# Tuning a minibinder against a DUF2283 domain-containing protein

The target was a DUF2283 domain-containing protein, or possibly one domain of it.

Target sequence: MQVEYDKKNKQLVIRIPVNDPLEPSASRKTLVVASSHGNKVFNDVQFNGQPLTVGVNAYIKPAAAAA

Starting binder: DNGLMKKVPFMDPLEKAQLRSIIKRFKKDLKAAKKKSKKATADVVEDYSLKLDSMFYMVVGGLKEEGKLTPKLLKRIIKVQDLFVAELIRMAKQ

The two are predicted to dock like this:
């Protein structure tokens, strides 16, 4: 996972690989499209002089995947 | 808060704070949904059940990467997640 802070546009840019195939959660309530698998510290990405911590979990409902 | 936060010793302080935030937002959204309809209430419960699933997936992922995830611990985490979902449902019925 790559993280950039675009201060000028007040944006975070996050690039994360998409799972292929999608991974069901243990409860099977979600199909995980992409995940950081926890919170990650980015010492090279500073916000107000502090390293940024980022966690991402992108998912869909299994019923939405049936189409 | 019926003591469920005592059942997540496997979470670090950031994860516990995120879980508390999810529950706090659930209570706010639930209150608003109850004024609208039974369907809106059920939708809030489902939405936050997915948010909990997403959070617990991240917790499990972090433990696995740290080499701390055993089959026994995973089964316990799943049971604890079910307890949190049951608590959402209980609050919705009040």
């Amino acid at each position: 996972m790559q993280v950039e802070y675009d201060k000028k546009n007040k944006q975070l840019v996050i690039r994360i690989p998409v799972n292929d195939p999608l991974e069901p959660s243990a409860s099977r309530k979600t199909l995980v499209v992409a995940s950081s698998h926890g919170n990650k510290v980015f010492n090279d990405v500073q916000f107000n002089g502090q390293p940024l911590t980022v966690g991402v979990n992108a998912y869909i409902k299994p019923a939405a995947a049936a189409a | 808060d019926n003591g469920l936060m005592k059942k997540v010793p496997f979470m670090d302080p950031l994860e516990k704070a995120q879980l508390r935030s999810i529950i706090k937002r659930f209570k706010k959204d639930l209150k608003a949904a109850k004024k609208k309809s039974k369907k809106a209430t059920a939708d809030v419960v489902e939405d936050y059940s997915l948010k909990l699933d997403s959070m617990f997936y991240m917790v499990v992922g972090g433990l696995k990467e740290e080499g701390k995830l055993t089959p026994k611990l995973l089964k316990r985490i799943i049971k604890v997640q079910d307890l949190f979902v049951a608590e959402l449902i209980r609050m919705a019925k009040q």

All structures and binding effects described here were computed, and none was measured.

## Helix 2 and its surroundings

Round 1 changed Q to L at binder position 18 and D to E at position 53. Q18, on helix 1, only grazed target N39, whereas D53, on helix 2, hydrogen-bonded to the target's loop residues S25, S27 and T30 and lay against K29 and T30. Our calculations indicated that the pair disfavored complex formation, so the starting design remained the current lead. No reliable pose emerged, but I suspect the longer glutamate fitted that loop poorly.

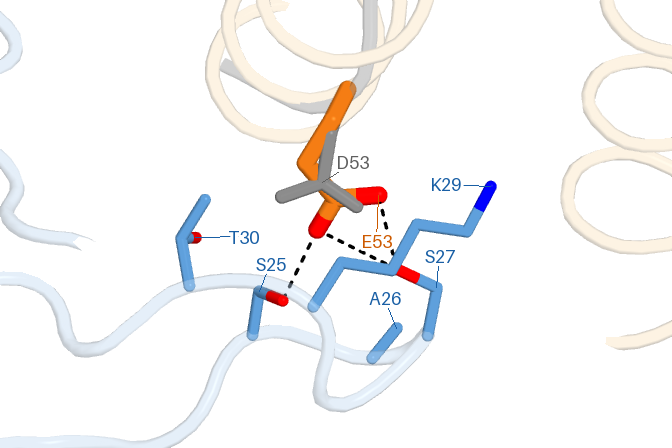
D to E at position 53 beside target S25, S27 and T30, with the old side chain gray, the new one orange and target residues blue. Dashes in these pictures mark polar contacts in a single prediction; the text counts only contacts that most of the models share.

Round 2 combined Y to M at position 57 with Q to D at position 81. Y57 hydrogen-bonded to target E23 and also rested on S25, S35, V32 and H37; Q81, on helix 3, brushed target S27 and K29. With both changes in place, the target was predicted to be engaged about as well as by the current lead, which was kept. M57 settled against target S25, A26 and S27, and binder D81 and D82 formed salt bridges with target K29. However, binder D53 lost its hydrogen bonds to S25 and T30, perhaps cancelling those gains.

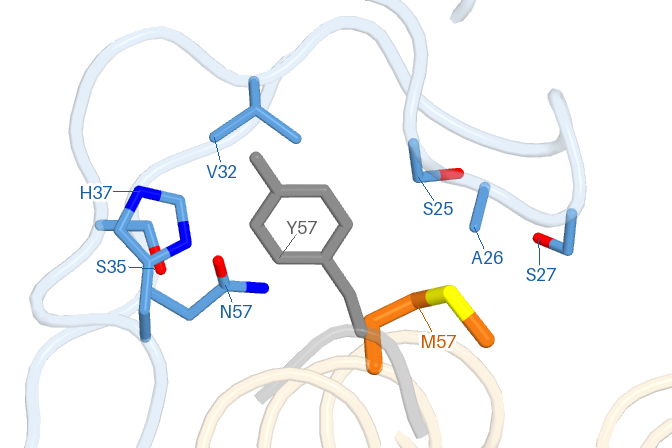
Y to M at position 57, with target S25, A26, S27, V32 and H37.

Round 3 changed L to N at position 50, where leucine nestled against target K29, Y59 and K61. With this change alone, predicted binding went down, and leucine stayed. The complex could not be placed with confidence, but a short amide probably made a poor partner for an aromatic ring and the aliphatic stems of lysines.

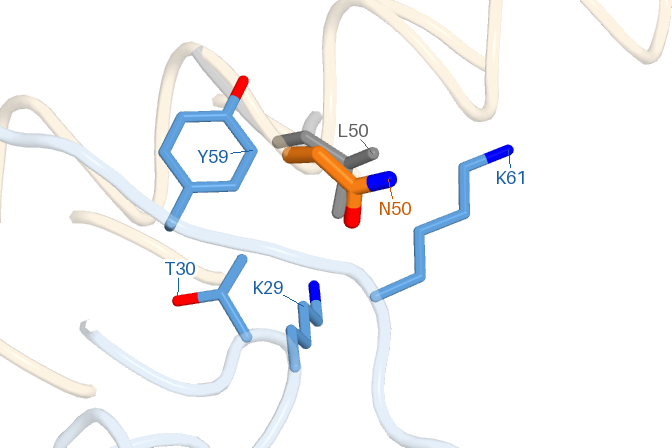
L to N at position 50, among target K29, Y59 and K61.

Round 4 paired E to R at position 15 with S to A at position 54. E15 skimmed target N39, while S54 hydrogen-bonded to N57 and touched Y59 on a target strand. As I read the prediction, this was a loss for binding, and neither change was kept. The pose was uncertain; removing the serine hydroxyl was a plausible cause, though the arginine could have contributed.

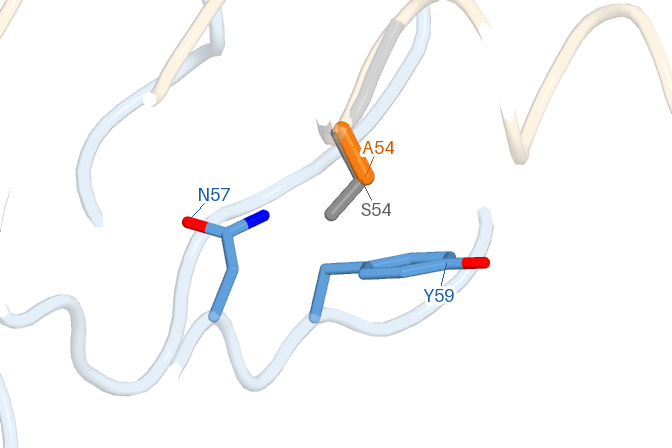
S to A at position 54, facing target N57 and Y59.

Round 5 changed S to A at position 49, S to R at position 54 and M to V at position 58. S49 lightly touched target K29, S54 bonded to target N57, and M58 stretched across target H37, G38 and the strand from G55 to N57. Once these were made, the modelled interaction was undermined, and the current lead stood. Without a dependable pose, I can only suggest that arginine crowded the strand or that valine lacked methionine's reach.

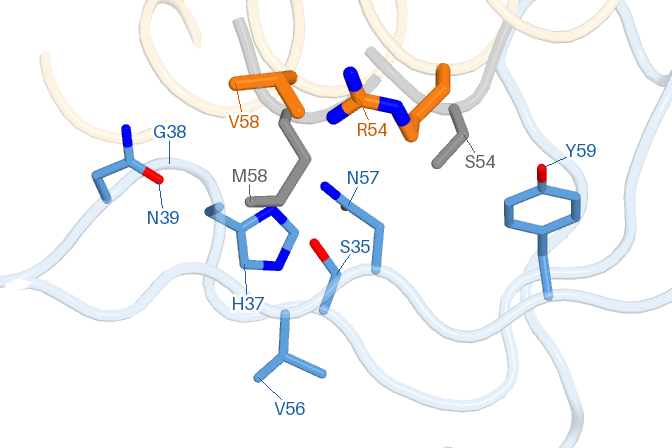
M to V at position 58 and S to R at position 54, near target H37, G38, V56, N57 and Y59.

## The target loop from S25 to T30

Round 6 changed only D to M at position 53, the aspartate bonded to target S25, S27 and T30. Predicted binding afterwards was worse than that of the current lead, so aspartate stayed. There was no trustworthy pose, but methionine cannot replace a carboxylate as a partner for clustered hydroxyls, which likely explained the loss.

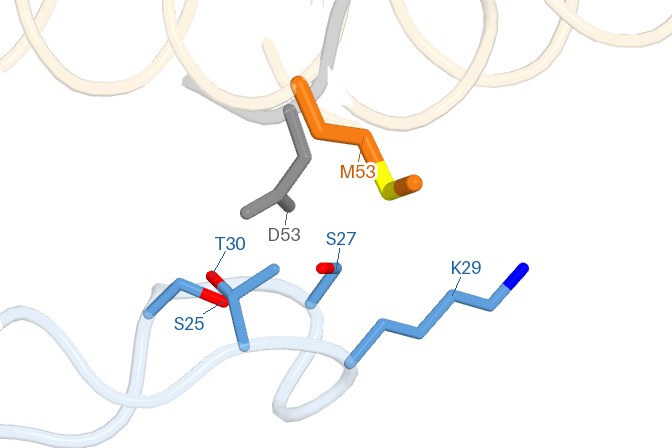
D to M at position 53, beside target S25, S27, K29 and T30.

Round 7 changed S to D at position 49, a helical turn away, where serine had scarcely reached target K29. Our calculations indicated that this favored complex formation, and the variant became the current lead. D49 lay against K29 and formed a salt bridge with it, apparently turning a marginal contact into a useful charge pair.

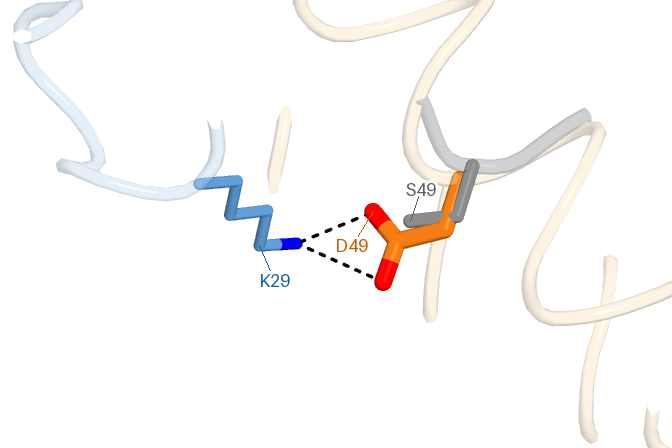
S to D at position 49, next to target K29.

Round 8, now carrying D49, changed L to Y at position 50, the leucine against target K29, Y59 and K61. With tyrosine in place, the target was engaged about as well in the model, and the current lead kept leucine. Y50 retained Y59 and K61 but exchanged K29 for T30, while binder Q81 gained a hydrogen bond to target S27. The ring seemingly supplied the nonpolar surface that asparagine had lacked.

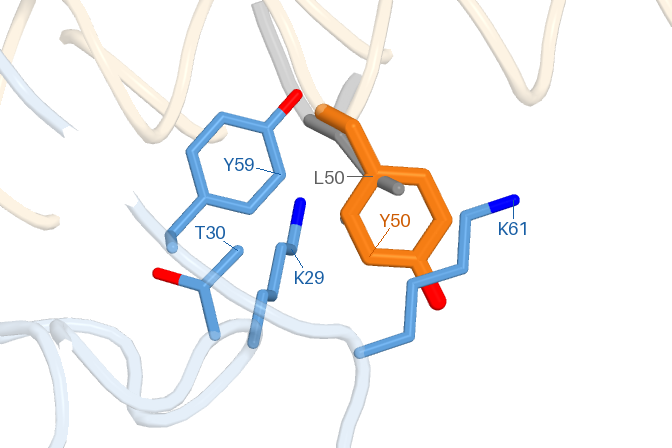
L to Y at position 50, with target K29, T30, Y59 and K61.

Round 9 combined D to S at position 53 with M to V at position 58, altering both the partner of the target loop's hydroxyls and the residue lying over target G55 to N57. When these went into the binder, predicted binding fell sharply, and both were dropped. No clear pose resulted; the shorter side chains may have fallen short of both patches at once.

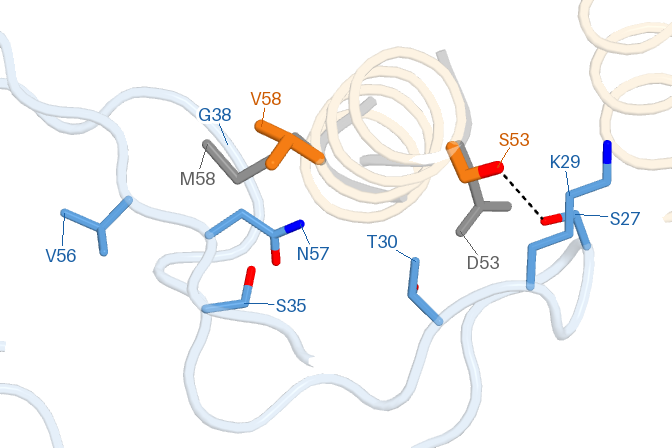
M to V at position 58 and D to S at position 53, with target S27, T30, G38, V56 and N57.

Round 10 changed D to Y at position 53 and I to Q at position 78. D53 bonded to the loop's hydroxyls, and I78, on helix 3, leaned on target A26 in the same loop. The way I see it, this was a large predicted loss for binding, leaving the current lead in place. The binder's placement was unresolved, but tyrosine was probably too bulky for the aspartate's site, besides lacking its charge.

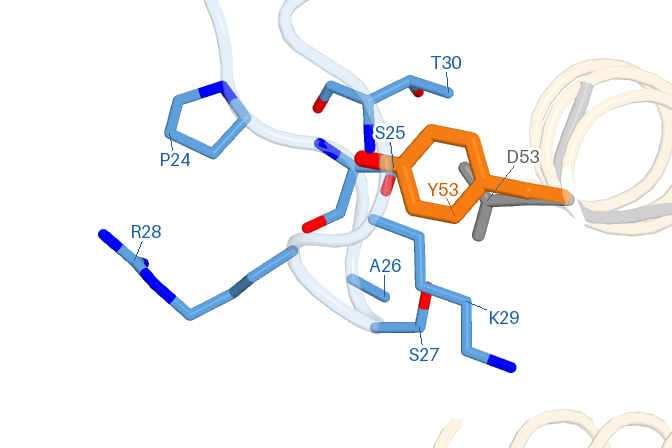
D to Y at position 53, with the variant laid onto the earlier design's pose beside target P24 through T30.

## The flanks of the interface and position 57

Round 11 changed E to Q at position 46, D to Y at position 53 and G to H at position 61. Binder E46 formed a salt bridge with target K61, D53 held the target loop, and binder G61 just met target H37. Once all were made, the predicted interaction was badly undermined, and none was kept. No convincing pose was found. The tyrosine shared with round 10 was my main suspect, although neither round isolated it.

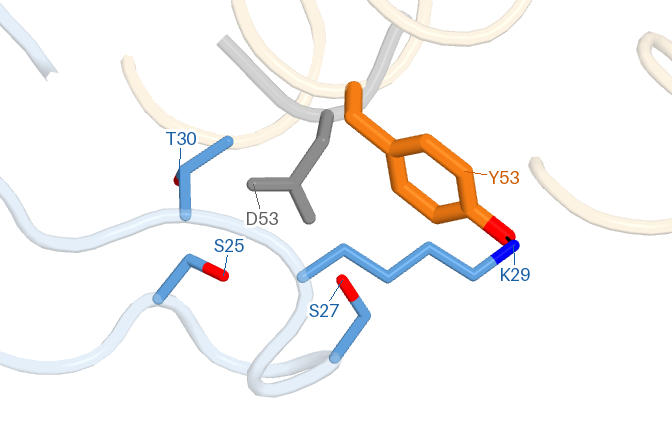
D to Y at position 53, near target S25, S27, K29 and T30.

Round 12 changed E to Q at position 46, Y to F at position 57 and E to P at position 65. The glutamates formed salt bridges with target K61 and K40, respectively, and Y57 hydrogen-bonded to target E23. Computed binding afterwards was on par with that of the current lead, which was retained. Both salt bridges and the E23 hydrogen bond disappeared, as did binder L14's contact with target N39, while F57 lay against target E23, S25, V32, H37 and N57. Those polar links thus looked dispensable in this setting.

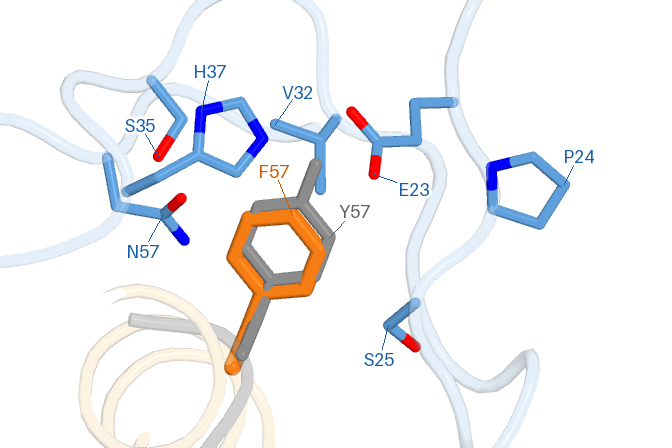
Y to F at position 57, among target E23, S25, V32, H37 and N57.

Round 13 changed P to K at position 13, M to Q at position 55 and Y to D at position 57. P13 and M55 had no lasting target contact, while Y57 covered target E23, S25, V32, S35 and H37. Our calculations indicated that the combination strongly favored complex formation, and all three entered the current lead.

D57 touched target S25 and hydrogen-bonded to the backbone of A26. Binder V60 picked up A26 as I78 released it, binder E65 gained a hydrogen bond to target H37 as M58 left that residue, and binder L50 let go of target K29. A small acceptor may have let the helix settle differently against the loop. K13 and Q55 still made no steady contact, but they could have affected the binder's own fold, so D57 cannot take sole credit.

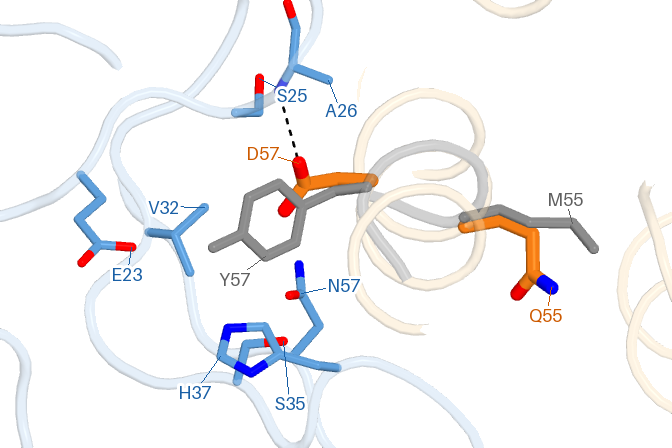
Y to D at position 57 and M to Q at position 55, with target E23, S25, A26 and H37.

## Helix 1 and target N39

Round 14 changed L to T at position 14 and Q to S at position 18. In the current lead, L14 rested on target N39 and Q18 hydrogen-bonded to it. With these changes in place, the target was predicted to be engaged less well, and both were discarded. T14 hardly reached N39 and S18 made no stable contact, suggesting that helix 1 needed longer side chains to span the gap.

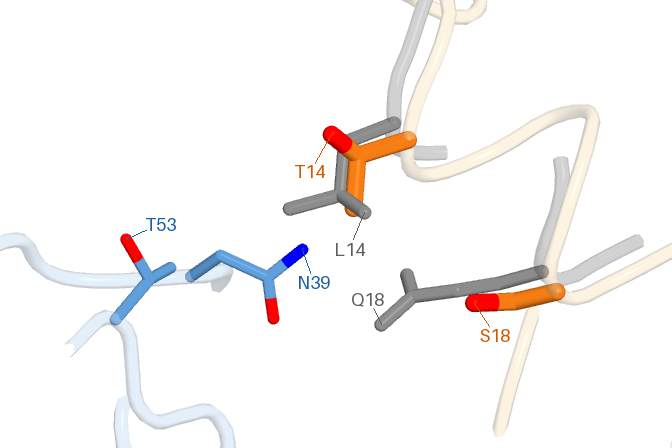
L to T at position 14 and Q to S at position 18, near target N39 and T53.

## Along the face of helix 2

Round 15 combined L to Y at position 50 with G to A at position 62. L50 now touched target Y59 and K61, and G62 shared a main-chain hydrogen bond with target H37. When both were made, predicted binding went up, and this became the current lead. Y50 added contact with target T30 and A62 kept the main-chain bond, although binder E46 lost its salt bridge. Tyrosine alone had been neutral in an earlier background, so the gain might reflect alanine's helix preference, the intervening changes or the combination.

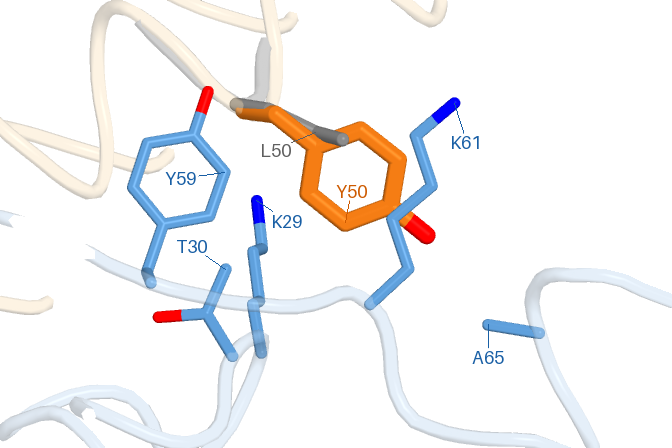
L to Y at position 50, against target T30, Y59 and K61.

Round 16 changed Y to L at position 50, A to R at position 62 and E to K at position 65. Y50 lay on target T30, Y59 and K61; A62 and E65 bonded to target H37, and E65 also paired with target K40. To my eye, the result was a predicted loss for binding, and the current lead held. L50 gave up T30, R62 kept the main-chain bond, and K65 bonded to the backbone of target S36 and H37. Binder E46 regained its salt bridge, but new positive charge near K40, or the reduced packing, may have outweighed that.

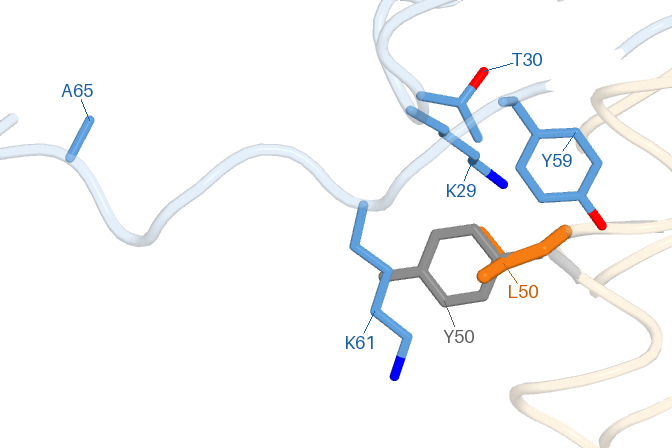
Y to L at position 50, beside target T30, Y59 and K61.

Round 17 changed D to E at position 53, V to T at position 60 and G to S at position 61. D53 bonded to target S25, S27 and T30, V60 touched target A26, and G61 grazed target H37. Once these were made, the modelled interaction was weakened, and none was carried forward. T60 kept A26 and S61 leaned on H37, but E53 lost the hydrogen bond to T30, and binder A62 and E65 lost theirs to H37. The longer acid or the added serine may have nudged the helix out of position.

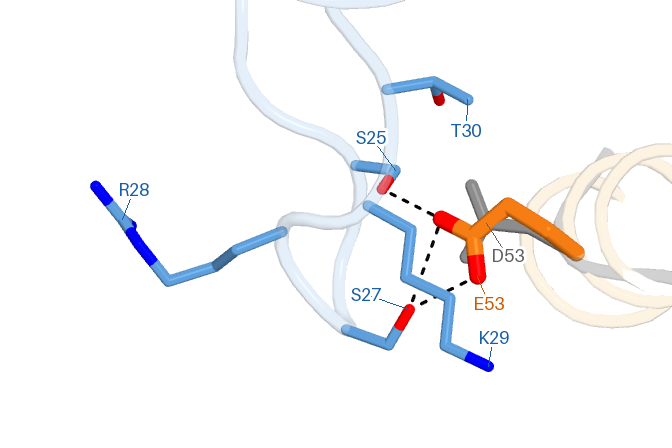
D to E at position 53, with target S25, S27, K29 and T30.

## The whole interface

The best design was the one from round 15, with far better predicted binding than the start and a confidently modelled interface. It carried K13, D49, Y50, Q55, D57 and A62.

Final binder: DNGLMKKVPFMDKLEKAQLRSIIKRFKKDLKAAKKKSKKATADVVEDYDYKLDSQFDMVVGALKEEGKLTPKLLKRIIKVQDLFVAELIRMAKQ

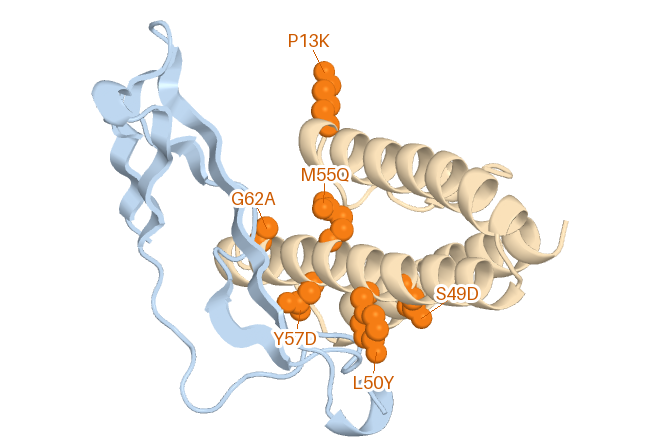
The final complex, with the target pale blue, the binder pale orange and side chains that differ from the start as orange spheres.

The predictions favored a helix 2 presenting short acids to the target's S25 to T30 loop: binder D53 for the hydroxyls, D49 for K29 and, alongside its companion changes, D57 for the A26 backbone. Against the target's G55 to Y59 strand, the favored designs had leucine or tyrosine at binder position 50, a small hydroxyl at 54 and a long hydrophobic side chain at 58, though the latter two were never varied alone. Binder L14 and Q18 reached target N39, while A62 and E65 engaged target H37.

Above all, the predictions argued against replacing D53, since every variant lacking it fared worse. They also disfavored asparagine at position 50 and combinations that shortened positions 14 and 18 or put positive charges at 62 and 65. The E46 salt bridge and the aromatic ring at binder position 57 appeared expendable.